Scientist: I have a 91-residue minibinder and its target, a DUF1492 domain-containing protein.

The target sequence: MNLIDIKKRLKRLPYVNIKIKSLHHEIISLRSGTVKGQSFDGMPKSPTNDNRTEDMNIKVVDKINEIYQKIEREYQEQDDLIKAIESLSDPIQNIVMRLLYIDGLQWDEVQRRLNCSSATIQRARDKAIQEITDTFDNKESK

The starting design: SDEERREELERQIEEAIRKMDAIRNKKKAELENSDDELDQSEYEALKDIRAYMMENYERAKKTGDYAFALYLIETLLKLAIEDFVLGDDNQ

How does the binder sit?

Colleague: Its second and third helices lie against a largely helical, positively charged surface. Binder Glu37, Glu42 and Asp48 form salt bridges with target Lys8, Lys11 and Arg12, while binder Ile49, Leu72, Leu76 and Leu79 cover a patch around target Tyr15 and Ile18. All structures and outcomes here are computed predictions, with no binding measured.

Scientist: Does the binder mutation Arg59→Asn improve or worsen binding?

Colleague: It's predicted to worsen it. Arg59, on helix 2, just grazes target Ser22 and Glu26, and the variant can't be placed reliably. Asparagine may be too short to reach them. The start remains our reference, the best design so far, on which each trial builds.

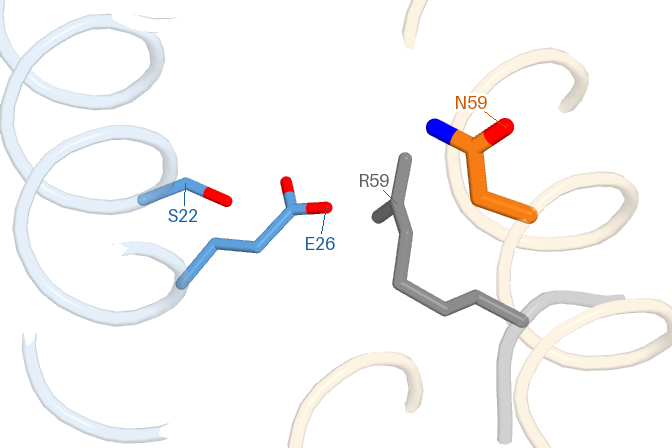
Arg59→Asn near target Ser22 and Glu26, with the old side chain gray, the new one orange and target residues blue. The close-ups each come from a single predicted structure, whose polar contacts are dashed; a bond that most other predictions lack is treated as absent in the text.

Scientist: Does the Leu72→Ser variant bind more tightly than the reference?

Colleague: No, less tightly, by prediction. Leu72, on helix 3, rests against target Ile18 and Ser22. With serine the pose becomes uncertain, probably because a small polar group can't replace that hydrophobic packing.

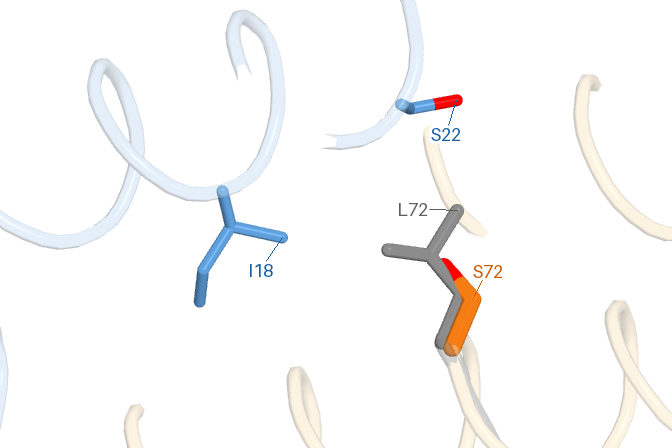
Leu72→Ser, overlaid on the earlier pose beside target Ile18 and Ser22.

Scientist: Does the Asp88→Trp variant lose affinity?

Colleague: No, predicted affinity is preserved. This loop position trades a backbone hydrogen bond with target Arg125 for packing against target Trp107. Other contacts come and go, apparently balancing out, so we keep Asp88.

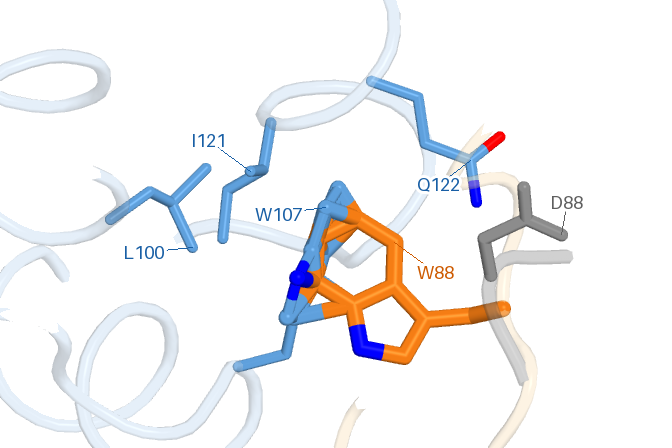
Asp88→Trp in the new pose, near target Leu100, Trp107, Ile121 and Gln122.

Scientist: Would Tyr52→Leu hurt how the binder sticks?

Colleague: No, it's predicted to help. On helix 2, tyrosine touches target Lys19 and hydrogen-bonds to Ser22; leucine keeps only the Lys19 contact. Binder Leu79 and Asp83 gain hydrogen bonds to target Tyr15, though Asp83 loses one to Lys11. Perhaps the smaller side chain lets the helices settle better. This becomes the reference.

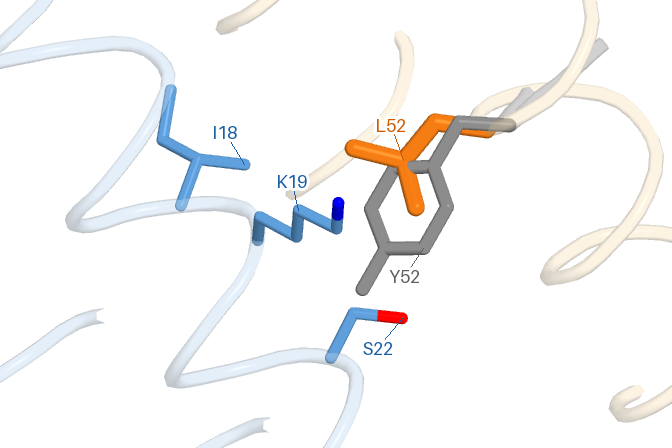
Tyr52→Leu in the new pose, beside target Ile18, Lys19 and Ser22.

Scientist: After Leu72→Lys, does it bind more or less avidly?

Colleague: Far less avidly, the prediction suggests. Leucine's fit against target Ile18 and Ser22 gives way to an unsettled pose. Burying a positive charge there, on an already basic target, is probably costly.

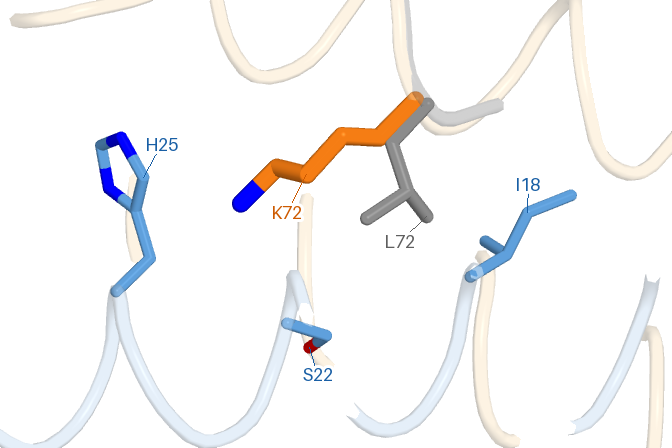
Leu72→Lys, overlaid on the earlier pose near target Ile18, Ser22 and His25.

Scientist: Is Asp65→Leu likely to strengthen binding?

Colleague: No, it's expected to weaken it greatly. Asp65 lies in a binder loop against target His25, and the variant has no dependable placement. Leucine is similar in size, so the loss may reflect the missing carboxylate.

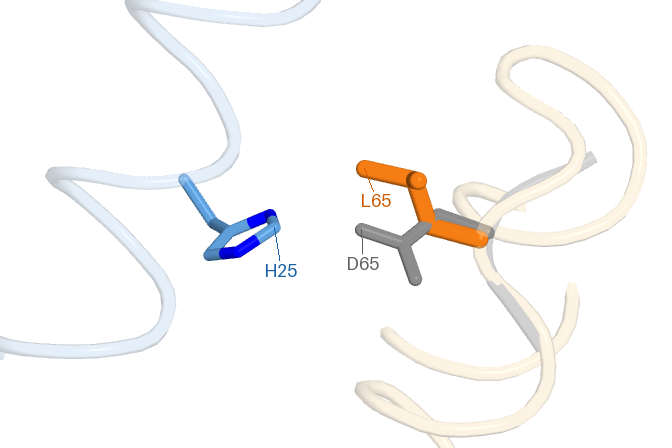
Asp65→Leu, overlaid on the earlier pose beside target His25.

Scientist: Can you tell me whether Leu52→Ala improves or worsens binding?

Colleague: It worsens predicted binding sharply, leaving the pose in doubt. Alanine's methyl group probably can't reach the hydrocarbon stretch of target Lys19 as leucine does.

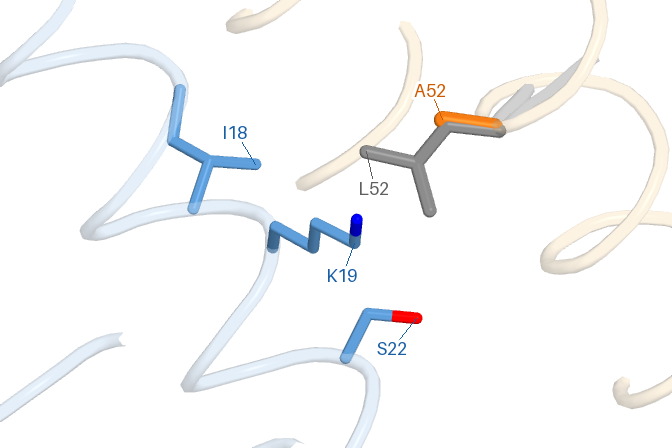
Leu52→Ala, overlaid on the earlier pose near target Ile18, Lys19 and Ser22.

Scientist: Does Arg59→Gln bind more tightly than the reference?

Colleague: No, about as tightly, as modelled. In this reference, Arg59 forms a salt bridge with target Glu26; glutamine loses the bridge but still touches that residue. Given the asparagine trial, reach may matter more than charge, although the backgrounds differ. Arg59 stays.

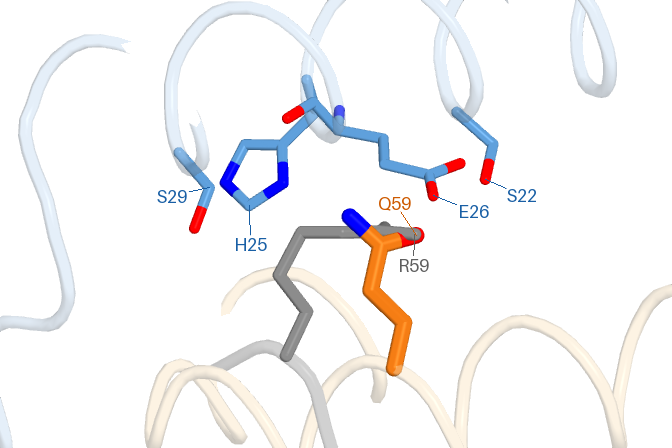
Arg59→Gln near target Ser22, His25, Glu26 and Ser29.

Scientist: Does the Asp65→Ser variant lose affinity?

Colleague: Yes, the computed loss is large, and no clear pose emerges. Serine is polar but shorter and uncharged, so polarity alone seems unable to replace aspartate beside target His25.

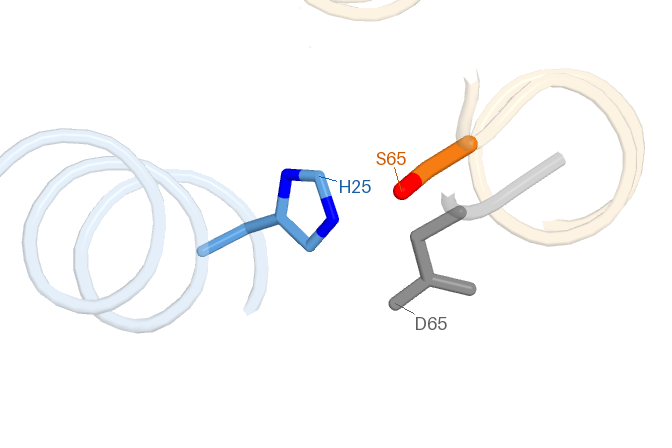
Asp65→Ser beside target His25.

Scientist: Would Asp65→Gly hurt binding?

Colleague: Yes, it's predicted to hurt badly, again without a trustworthy pose. Glycine removes the side chain that meets target His25. Like leucine and serine, it lacks the carboxylate, which may engage the histidine or shape the binder's loop.

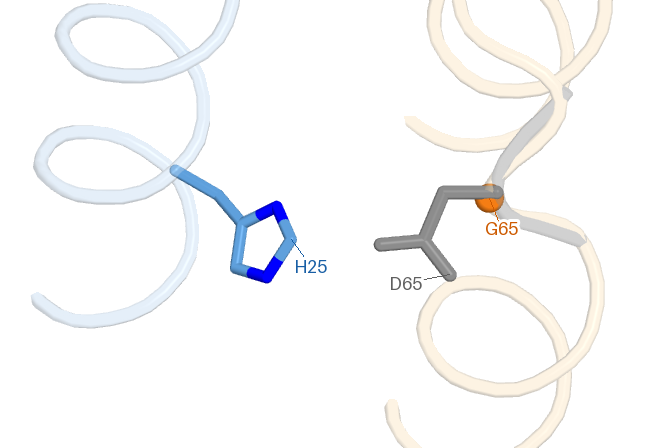
Asp65→Gly, overlaid on the earlier pose beside target His25.

Scientist: After Glu42→Asp, is binding more or less avid?

Colleague: More avid, according to the prediction. Glu42, on helix 2, no longer holds its starting salt bridge in the reference. Aspartate both nestles against target Lys11 and pairs with its charge, perhaps because the shorter chain positions the acid better. We carry this mutation forward.

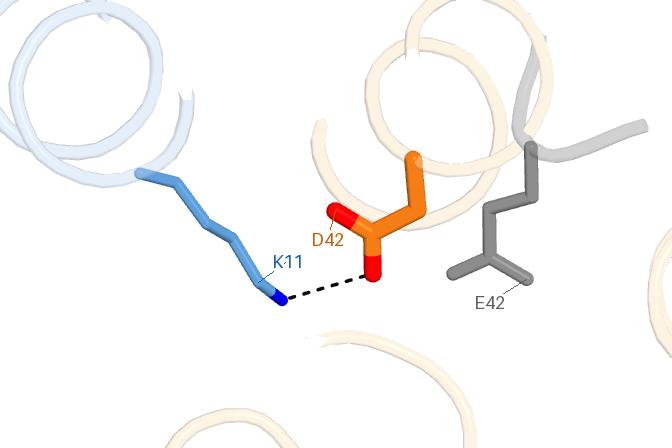
Glu42→Asp beside target Lys11.

Scientist: Is Glu37→Lys likely to strengthen binding?

Colleague: No, it's predicted to weaken it. Glu37, on helix 2, forms a salt bridge with target Lys8, whereas lysine finds no lasting partner. Reversing the charge presumably turns attraction into repulsion.

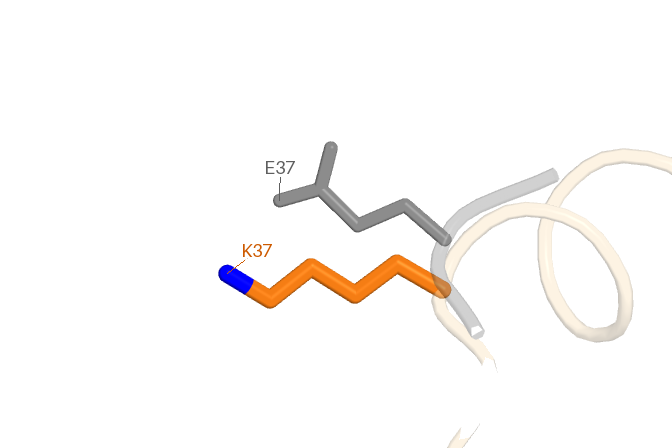
Glu37→Lys in the new pose, with no target residue close enough to draw.

Scientist: Does Ala45→Leu improve or worsen binding?

Colleague: It improves predicted binding greatly. Alanine, on helix 2, only brushes target Arg12; leucine lies against Lys11, Arg12 and Tyr15. It seems to fill a gap between their carbon chains and aromatic ring, outweighing a lost hydrogen bond from binder Tyr71 to target Lys21. This is the new reference.

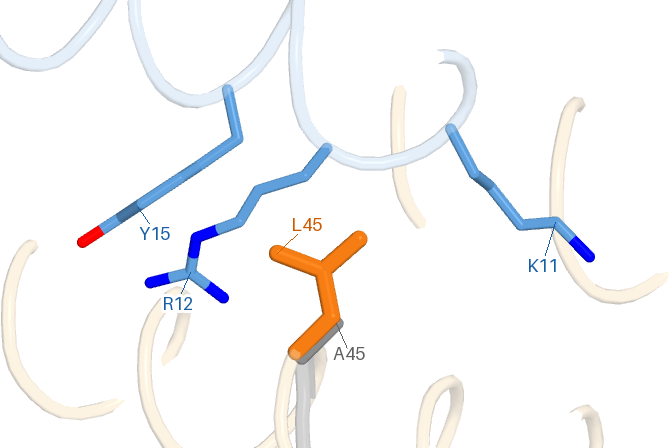
Ala45→Leu among target Lys11, Arg12 and Tyr15.

Scientist: Does Phe84→Glu bind more tightly than that reference?

Colleague: No, it's modelled as about equally tight. Phe84, on helix 3, leans on target Lys11, while glutamate makes no stable contact despite its complementary charge. That packing looks dispensable, but with nothing gained, Phe84 stays.

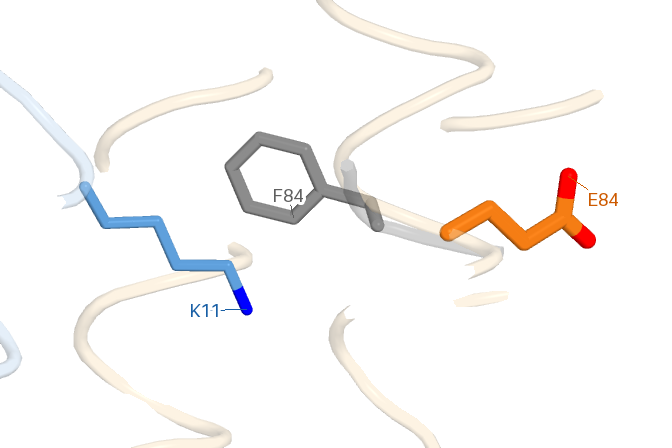
Phe84→Glu near target Lys11.

Scientist: Does the Leu72→Ile variant lose affinity?

Colleague: No, affinity is expected to hold. Isoleucine covers target Ile18 and Ser22 as leucine does, suggesting that hydrophobic bulk matters more than exact branching. The reference is unchanged.

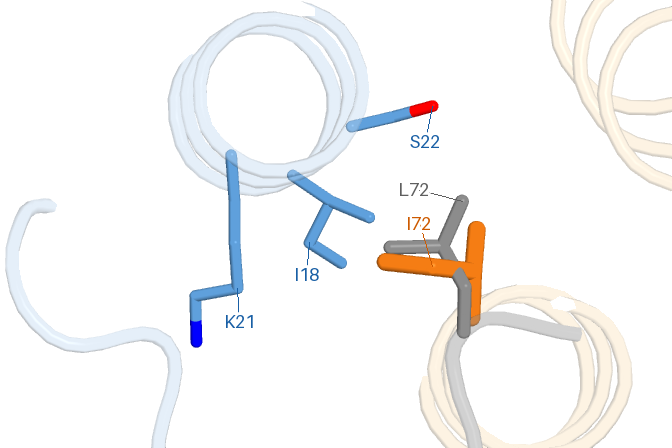
Leu72→Ile near target Ile18, Lys21 and Ser22.

Scientist: Would Leu52→Ser hurt how the binder sticks?

Colleague: Yes, it's predicted to hurt. Serine loses leucine's contact with target Lys19 and, like alanine, is probably too small. The contacts don't explain why alanine fares worse.

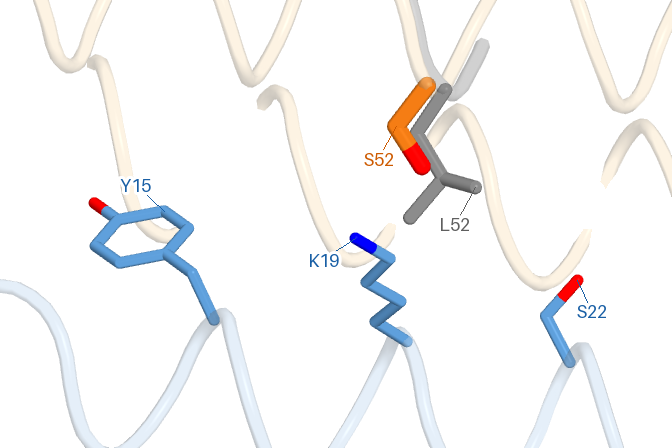
Leu52→Ser near target Tyr15, Lys19 and Ser22.

Scientist: Which design ranks best overall?

Colleague: The one carrying Tyr52→Leu + Glu42→Asp + Ala45→Leu. It ranks far above the start, with a confidently predicted interface.

Its sequence: SDEERREELERQIEEAIRKMDAIRNKKKAELENSDDELDQSDYELLKDIRALMMENYERAKKTGDYAFALYLIETLLKLAIEDFVLGDDNQ

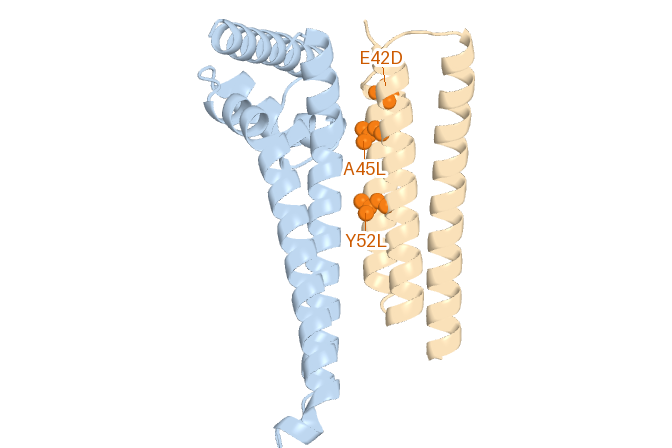
The final complex, with the target pale blue, the binder pale orange and the mutated Asp42, Leu45 and Leu52 side chains as orange spheres.

Scientist: So what does this target want from a binder?

Colleague: The predictions favor a hydrophobic center flanked by acids. Medium-sized aliphatic side chains suit binder position 45 against target Lys11, Arg12 and Tyr15, position 52 against Lys19, and position 72 against Ile18 and Ser22. Around them, binder Glu37, Asp42 and Asp65 meet target Lys8, Lys11 and His25, respectively. Binder position 59 seems to need a long polar side chain reaching target Glu26, while 84 and 88 tolerate the substitutions tried.

On the binder, the predictions argue against small residues at 45 or 52, serine or lysine at 72, asparagine at 59, a positive charge at 37, and giving up the aspartate at 65.